# Designing a minibinder against a tail fiber assembly protein

The target is a tail fiber assembly protein from Enterobacterales.

Target sequence: MDKFTIINALDKNLYYTIDFIVGISGNTLPEVWTLDRLGDGYYKAQYQGAKVDPETGEATGGKWVETGGPSRDDIIAAADWQKNSAISEATTRIAPLQDAVDIGIATDEEQSSLLLWKKYRVFLNRIDTTTAPDITWPVKPL

Starting binder sequence: ELTIFIKREPGPGKGPQSLVILSEKGTIKLFPGASALSREELEEELREKLRELLSKYDLSEEDIEELVEKLIEYVEERFGSEFRYRIEVQ

A model of the two together, with the target as the first chain:
């Protein structure tokens, strides 16, 4: 039996607010909450159709429904994530190629690949994500 | 006083979101992205950071380990076993 449990807190209109850890001494439960954990991909999730126990605040029997769309801040945040993820991937790909060049054993293929990945990362770094969703993404090498 | 929230921050459309583990004595942010560390190394680093954060509270070692395991399970459910992530501590 788990001593600690992660629940989803809801507002008075059954919208998801935050994940909350229960079982810590002195914690007060959110006024409304559910054990039916929200999945990924929602921007404004509502636990529609749920019945709330007035004594405990527990909501049960609901269904998670997307009721909104991404705000401008959400769109920019997603673009920031995509940019940073791609830069991180490029950095990971560059490291061993650069090592091979640095010690003088890089093949012609490794040297060419290094240049392509470096060019890709340069263009990624130039992206202004505040122009999202109107962003032209550079083409990832191979 | 120890109150732990987990805030989900937007990621790309249908992919995993960034997770922010919020507490009064510190914040650990996880976001999807490539890392030089292997998945196993990332998990070990996360465990270490969680233990370090939780040690700032009046918790038994048993409670700390149970919380760490619960939080690791939650992170793995959200990111999956194959996704790499970056860890920032504040």
């Amino acid at each position: 039996m788990d001593k600690f449990t992660i629940i989803n807190a809801l507002d008075k209109n059954l919208y998801y607010t935050i994940d909350f850890i229960v079982g810590i001494s002195g914690n007060t439960l959110p006024e409304v909450w559910t054990l039916d954990r929200l999945g990924d991909g929602y921007y404004k999730a509502q636990y529609q159709g749920a019945k709330v126990d007035p004594e405990t605040g527990e909501a049960t029997g609901g269904k998670w429904v997307e009721t909104g769309g991404p705000s401008r801040d959400d769109i920019i945040a997603a673009a920031d994530w995509q940019k940073n993820s791609a830069i991180s991937e490029a950095t990971t790909r560059i490291a061993p190629l650069q090592d091979a060049v640095d010690i003088g054993i890089a093949t012609d293929e490794e040297q060419s690949s290094l240049l392509l990945w470096k060019k890709y990362r340069v263009f990624l770094n130039r992206i202004d994500t505040t122009t999202a969703p109107d962003i032209t993404w550079p083409v990832k090498p191979l | 006083e120890l109150t732990i929230f987990i805030k989900r921050e937007p990621g790309p459309g249908k992919g995993p979101q960034s997770l922010v583990i919020l507490s009064e004595k510190g914040t650990i942010k996880l976001f999807p992205g490539a890392s030089a560390l292997s998945r196993e190394e990332l998990e070990e680093e996360l465990r270490e950071k969680l233990r370090e954060l939780l040690s700032k509270y009046d918790l038994s070692e048993e409670d700390i380990e149970e919380l760490v395991e619960k939080l690791i399970e939650y992170v793995e459910e959200r990111f999956g076993s194959e996704f790499r992530y970056r860890i920032e501590v504040q």

All the structures and changes in binding described here are computed, and none has been measured.

## Step 1: R8K+K70R

R8K+K70R is likely a setback relative to the starting design, which remains our baseline, the best design so far. Binder R8, on the first strand, forms a salt bridge with target D19 and hydrogen-bonds to Y16 and the backbone of L38 and G39. Binder K70, on the second helix, pairs with target D2 and lies against F4 and I6. The variant cannot be placed reliably on the target, suggesting that charge alone is insufficient at one or both positions.

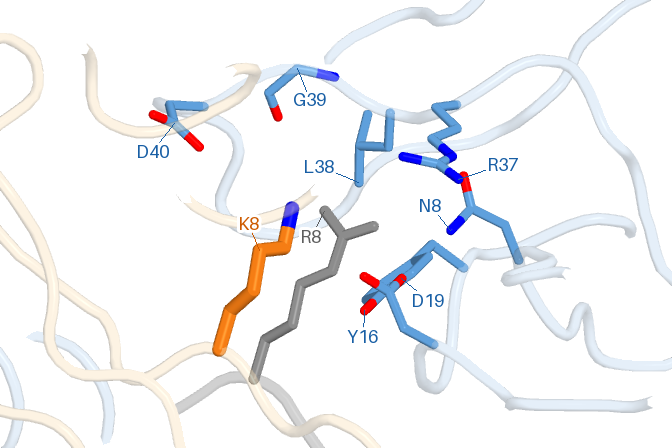
R8K beside target Y16, D19, L38 and G39, with the old side chain in gray, the new one in orange and target residues in blue. Dashes in these pictures mark polar contacts in a single prediction; the discussion ignores those that don't recur across predictions.

## Step 2: F5M+R78H

For F5M+R78H, the predicted outcome is a gain in binding, and this becomes the baseline. On the first strand, methionine keeps the phenylalanine's contacts with target I18 and F20. On the second helix, R78 had a salt bridge to target D40 and a hydrogen bond to the L38 backbone; histidine instead sits against D40 and hydrogen-bonds to it. Binder K14 also gains a backbone hydrogen bond with target G41. Either replacement could account for the gain.

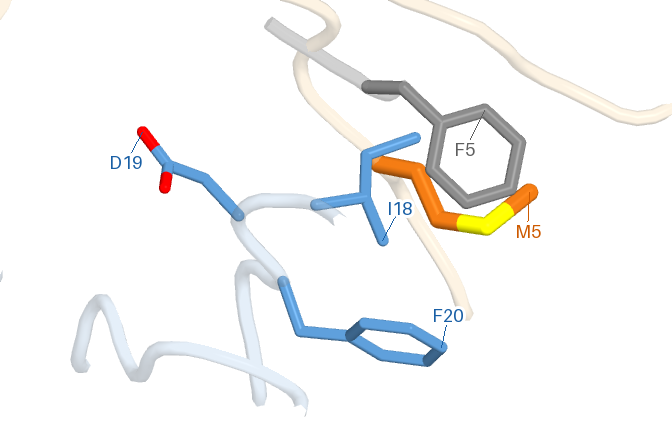
F5M with target I18, D19 and F20.

## Step 3: R8N+L67E

The R8N+L67E variant is predicted to bind far worse and is dropped. In this baseline, binder R8 pairs with both D19 and D40 of the target, while L67 on the second helix covers target F4 and I21. No dependable arrangement emerges for the variant. Plausibly, asparagine is too short and lacks the charge for the first job, while glutamate puts a charge against hydrophobic surface in the second.

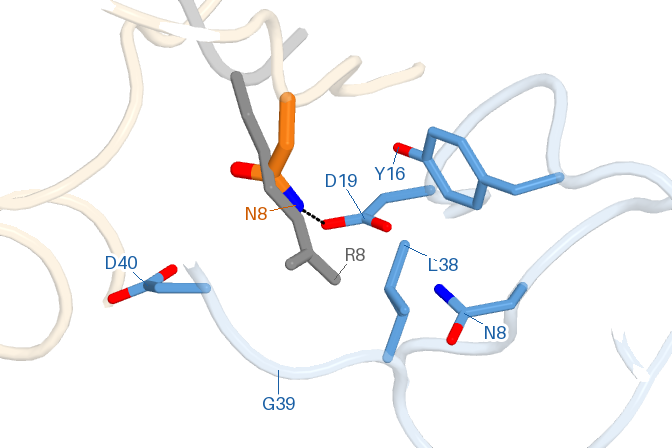
R8N with target Y16, D19, L38, G39 and D40.

## Step 4: E66Y+E77L

E66Y+E77L is expected to bind much less avidly than the baseline. Both positions are on the binder's second helix. Tyrosine touches target F4 as glutamate did, and leucine stays against target R37 but cannot keep the salt bridge. The binder shifts, and its R8 loses the pairing with target D40 and ends up near the like-charged R37. That disturbance may be the cost, though I cannot assign it to either replacement.

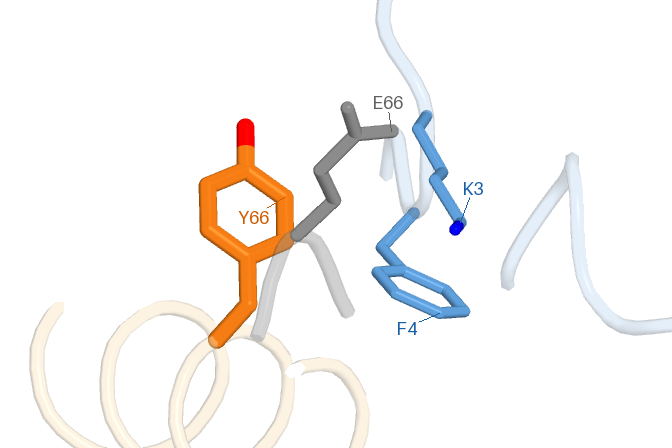
E66Y with target K3 and F4.

## Step 5: R8M

Comparing R8M with the baseline, the predicted advantage lies heavily with the baseline. Methionine only grazes target D40, and the arginine's salt bridges and hydrogen bonds are gone. The binder moves, its P12 leaving target W81 and its K14 leaving D40 and G41. This replacement comes alone, so the inference is cleaner: a long, flexible side chain is no substitute for the charged guanidinium group.

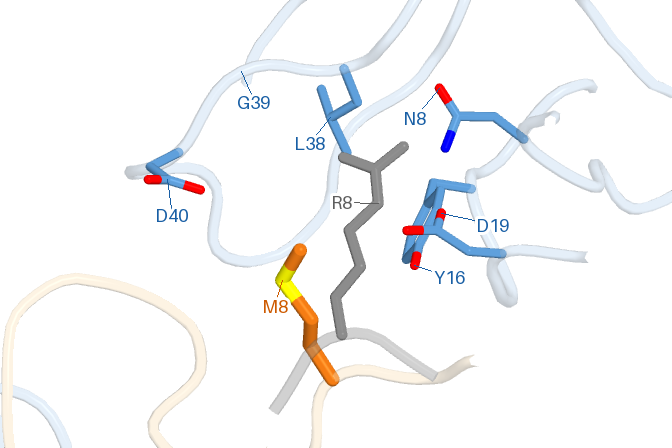
R8M with target Y16, D19, L38, G39 and D40.

## Step 6: E1Q+R8I

E1Q+R8I is likely a major setback. At the binder's N-terminus, glutamate only brushed target N27 and T28, whereas glutamine hydrogen-bonds to T28 and the G26 backbone. Isoleucine at binder position 8, however, hardly reaches target D19 and makes none of the arginine's polar interactions. Given R8M, I suspect that this loss outweighs anything gained at the terminus.

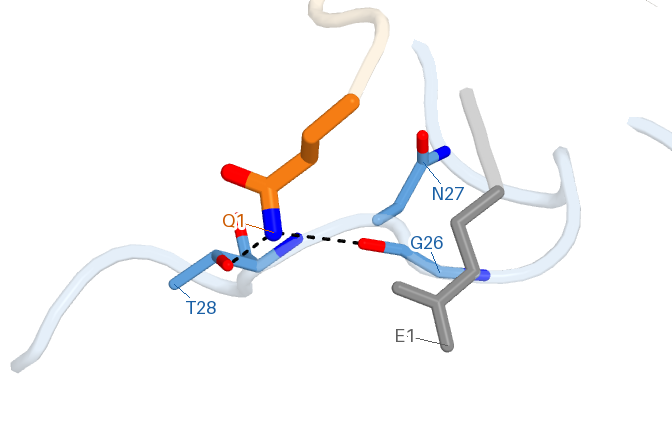
E1Q with target G26, N27 and T28, the old binder superposed on the new pose.

## Step 7: E66A

With E66A, the computed outcome is a gain in binding, and it is carried forward. The binder's glutamate lay against target F4; alanine touches both F4 and K3. Farther off, binder E1 and the backbone of L2 pick up hydrogen bonds to the target's N27–T28 loop. A small side chain may let the helix sit more comfortably, and alanine favors helical structure anyway. That would also fit the poor prediction for the variant carrying tyrosine here.

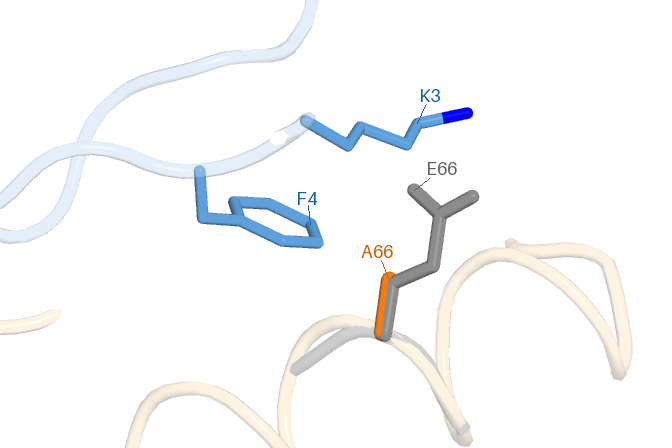
E66A with target K3 and F4, the old binder superposed on the new pose.

## Step 8: L2Q+Q17H

The L2Q+Q17H variant is set aside, with much weaker predicted binding. Binder L2 rested on target I24 and made backbone hydrogen bonds to N27 and T28; glutamine retains only a glancing contact with N27. Position 17, on the binder's second strand, has no persistent target contact with either side chain. Losing the hydrophobic anchor at position 2 is the simpler explanation, although an effect of histidine on the fold remains possible.

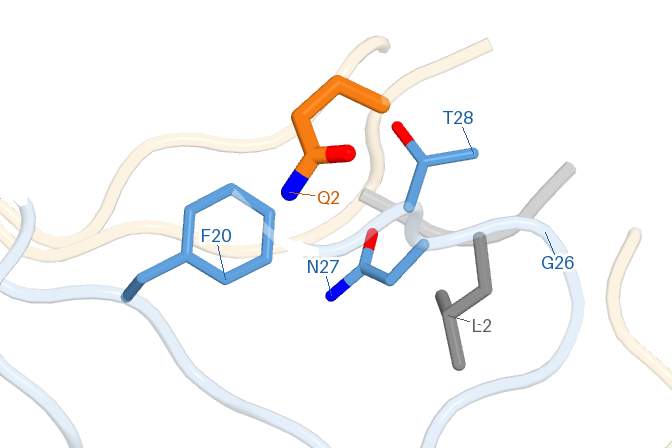
L2Q with target F20, G26, N27 and T28, the old binder superposed on the new pose.

## Step 9: R8Q+E77D

R8Q+E77D is predicted to bind less avidly than the baseline. Glutamine at binder position 8 hydrogen-bonds to target D19, but gives up the salt bridges and the bonds to the L38 and G39 backbone. The shorter aspartate at 77 touches target R37 without forming a salt bridge. Glutamine seems to reproduce only a small part of what arginine does, though both replacements may contribute.

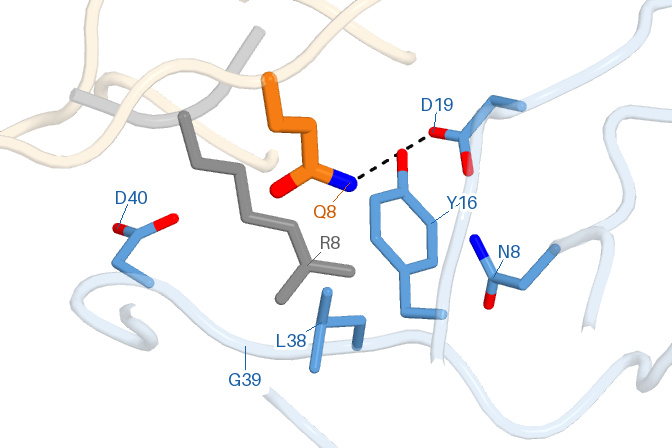
R8Q with target Y16, D19, L38, G39 and D40.

## Step 10: M5F+I6H

Between M5F+I6H and the baseline, the prediction strongly favors the baseline. Binder M5 covered target I18 and F20, while binder I6 paired backbones with target D19 and touched I21. Now phenylalanine scarcely meets I18, histidine has no lasting contact, and the binder shifts, losing the backbone bond between its I4 and target I21. The strand pairing appears to come apart. Phenylalanine sat against I18 and F20 in the starting design, so histidine is my main suspect.

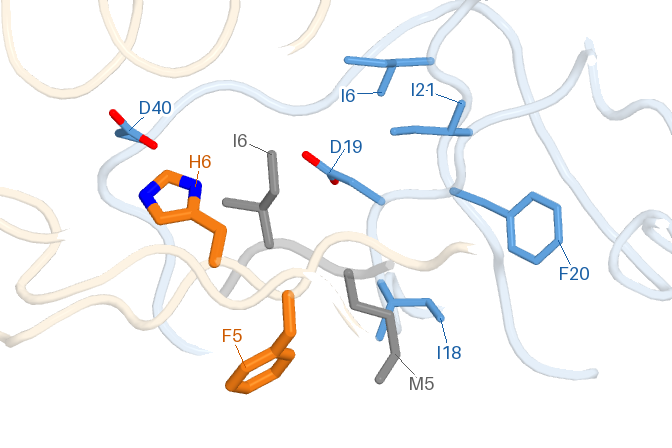
M5F+I6H with target I6, I18, D19, F20 and I21.

## Step 11: D58G

D58G is likely a wash, and the baseline stands. This binder loop position makes no sustained contact with the target as aspartate or glycine. Elsewhere, binder T3 gains contact with target F20 and E1 loses its hydrogen bond to T28. Little change is reasonable for a loop residue outside the interface.

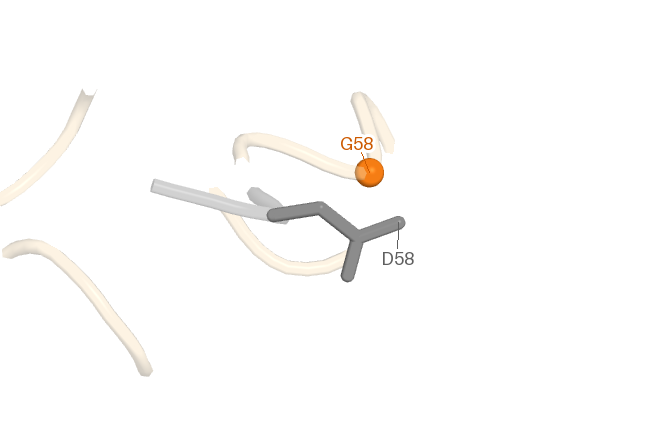
D58G, with no target residue near enough to be drawn.

## Step 12: E9D+L59F

For E9D+L59F, the modelled outcome is a loss of binding. Neither acid at position 9, on the binder's first strand, holds a target contact. Loop residue L59 only skimmed target I24, and phenylalanine reaches F4 instead. Meanwhile, binder E1 and L2 lose their hydrogen bonds to the target's N27–T28 loop. The larger ring might unsettle that end of the interface, but aspartate is also a poor strand former.

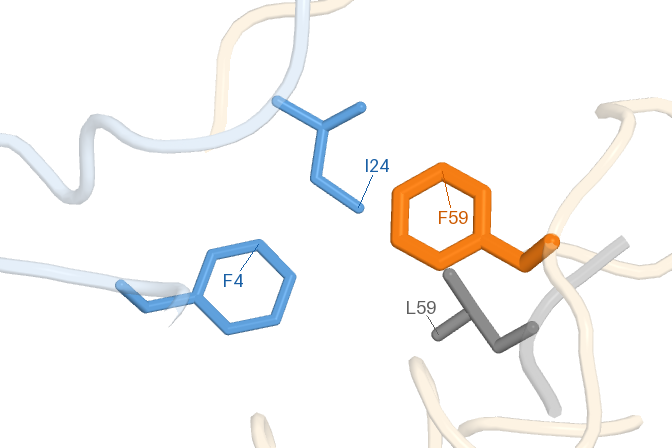
L59F with target F4 and I24.

## Step 13: R8Y

The R8Y variant is expected to bind far worse and is not kept. Tyrosine lies against target Y16, but replaces neither the salt bridges to D19 and D40 nor the hydrogen bonds to the L38 and G39 backbone. Binder H78 also stops packing against D40. Aromatic contact seems poor compensation in a site lined with carboxylates and backbone carbonyls.

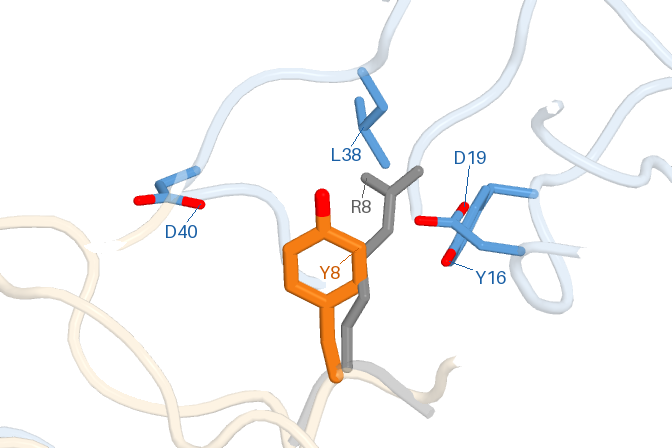
R8Y with target Y16, D19, L38 and D40, the old binder superposed on the new pose.

## Step 14: P10K+F83Q

P10K+F83Q is predicted to bind more avidly than the baseline, and takes its place. In the loop after the binder's first strand, proline made no regular target contact, whereas lysine lies along target G41, Y42 and Y43. Binder P12 also reaches target A77, and L59 settles on I24. Loop position 83 stays out of the interface throughout. Lysine's long aliphatic chain suits a tyrosine surface and offers the visible explanation, but it is not tested separately.

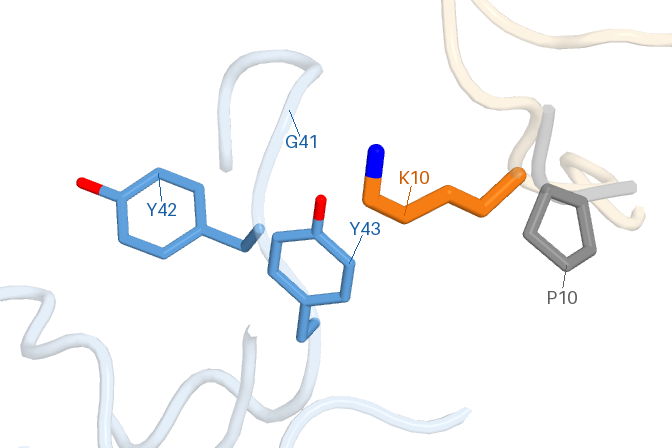
P10K with target G41, Y42 and Y43, the old binder superposed on the new pose.

## Step 15: E1K+E77N

E1K+E77N against the baseline is a predicted tie, so neither replacement is adopted. At the binder's N-terminus, a hydrogen bond to target T28 gives way to lysine resting on G26. Asparagine at 77 loses the salt bridge to target R37 and forms nothing lasting instead. Unless the effects cancel, both contacts look dispensable, which suggests that losing this salt bridge was not the main problem in steps 4 and 9.

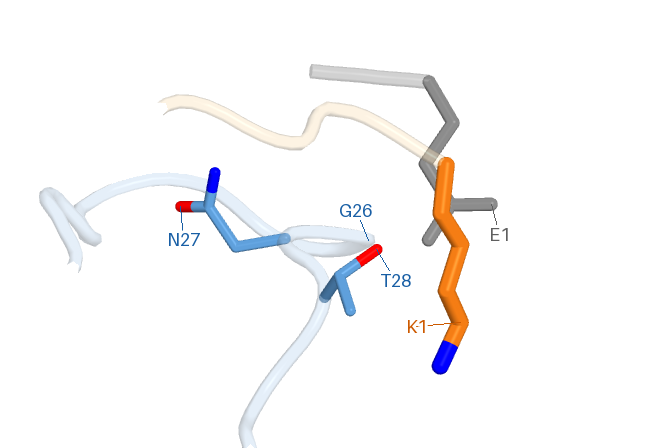
E1K with target G26, N27 and T28.

## Step 16: L2D+L67Y

L2D+L67Y is likely a setback. Binder L2 lay on target I24 with a backbone hydrogen bond to N27, and aspartate only grazes those residues. Tyrosine at 67 keeps the leucine's contacts with target F4 and I21 and adds I24, but binder I4 stops packing on I21. A polar residue at position 2 again accompanies weaker predicted binding, although crowding by tyrosine could also matter.

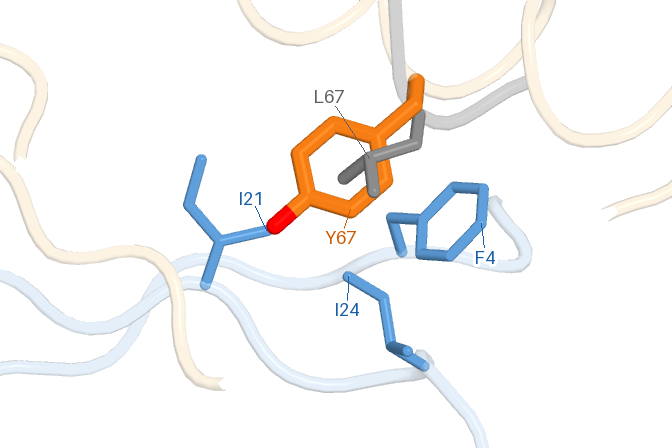
L67Y with target F4, I21 and I24.

## Step 17: M5A+I6F

With M5A+I6F, the predicted outcome is a large loss of binding. Locally, the contacts do little to explain it: alanine still touches target I18 and F20, and phenylalanine keeps the backbone bond to D19 and the contact with I21 while adding target I6. Farther along, binder K10 leaves target Y42, and P12 leaves A77 and W81. Perhaps the altered bulk along the strand displaces the following loop.

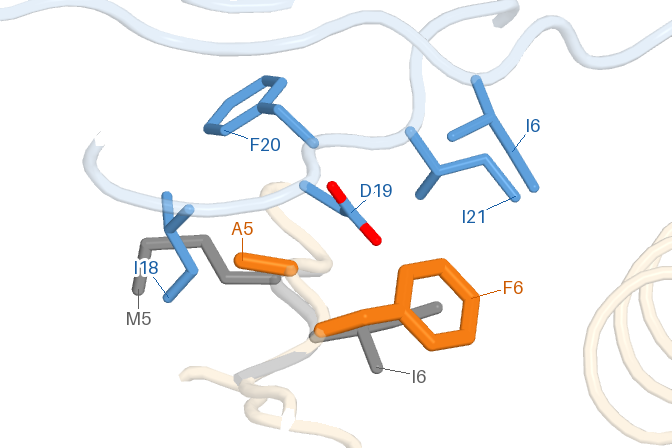
M5A+I6F with target I6, I18, D19, F20 and I21.

## Step 18: G13I+L71V

The G13I+L71V variant is predicted to bind worse and is discarded. In the binder's loop, isoleucine rests on target W81, which glycine hardly touched. On the second helix, valine largely gives up the leucine's contact with target I21, and binder K10 and L59 lose Y42 and I24, respectively. The smaller residue may leave the hydrophobic center underfilled, or the loop may need glycine's flexibility.

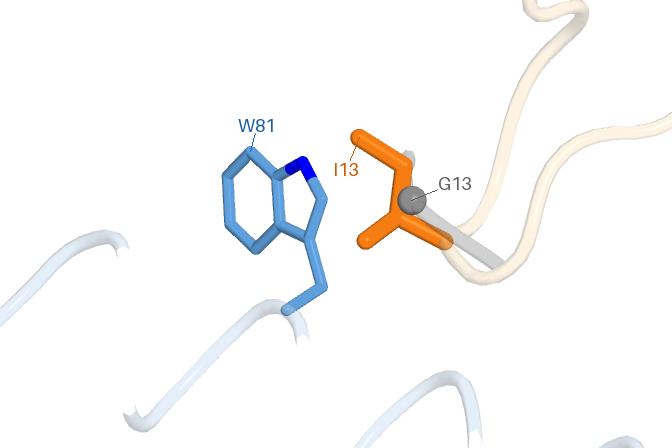
G13I with target W81.

## Step 19: M5S+R8P

M5S+R8P is expected to bind far less avidly than the baseline. Serine at binder position 5 keeps target I18 but loses F20. Proline at 8 just brushes target Y16 and D19, abandoning the arginine's whole polar network, and binder K10 comes off Y42 and Y43. The missing arginine is probably explanation enough, though proline may also distort the strand.

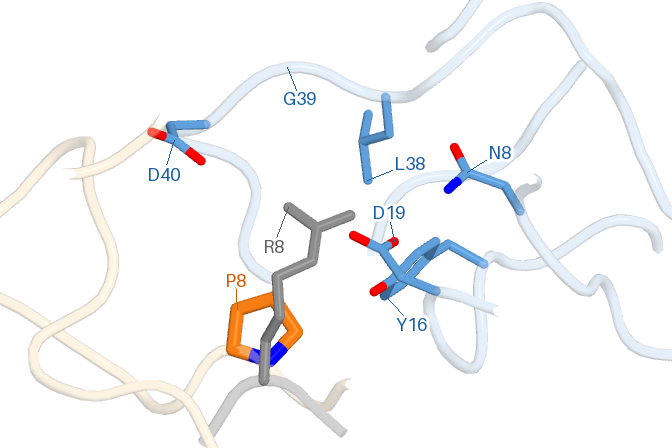
R8P with target Y16, D19, L38, G39 and D40.

## The final design and what the target wants

The best design is the one from step 14, carrying F5M+P10K+E66A+R78H+F83Q. It is predicted to bind far better than the starting design, with a confidently modelled interface.

Final binder sequence: ELTIMIKREKGPGKGPQSLVILSEKGTIKLFPGASALSREELEEELREKLRELLSKYDLSEEDIEALVEKLIEYVEEHFGSEQRYRIEVQ

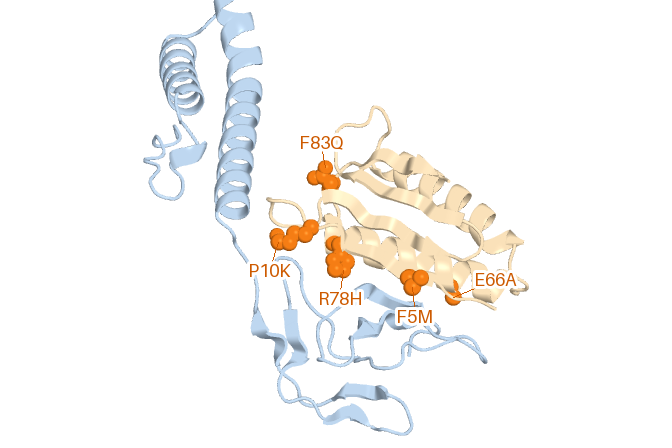
The final complex, with the target in pale blue, the binder in pale orange and the side chains that differ from the start as orange spheres.

Above all, the predictions favor arginine at binder position 8, bridging target D19 and D40 and hydrogen-bonding to Y16 and the L38–G39 backbone. Every variant lacking it fares worse in the models, and the lone methionine and tyrosine replacements show this directly.

They also favor a binder strand whose I4 and I6 pair backbones with target I21 and D19, with M5 over I18 and F20. Around it, hydrophobic side chains appear best: binder L2 on target I24, L67 on F4 and I21, and L71 on I21. Binder position 66, facing target K3 and F4, prefers alanine to glutamate. Binder K10 along target G41–Y43 and H78 at D40 belong to favorable pairs, so their individual value is less certain. Binder D63, K70 and Y74 keep polar contacts with target K3, D2 and D19, respectively, but none is tested alone.

Binder positions 1, 58 and 77 look more forgiving. The predictions argue against polar residues at 2 and 67, a ring at 6, and smaller side chains at 5 and 71, though all that evidence comes from paired replacements. They give no support to gaining a peripheral contact at the expense of the arginine network or the strand pairing.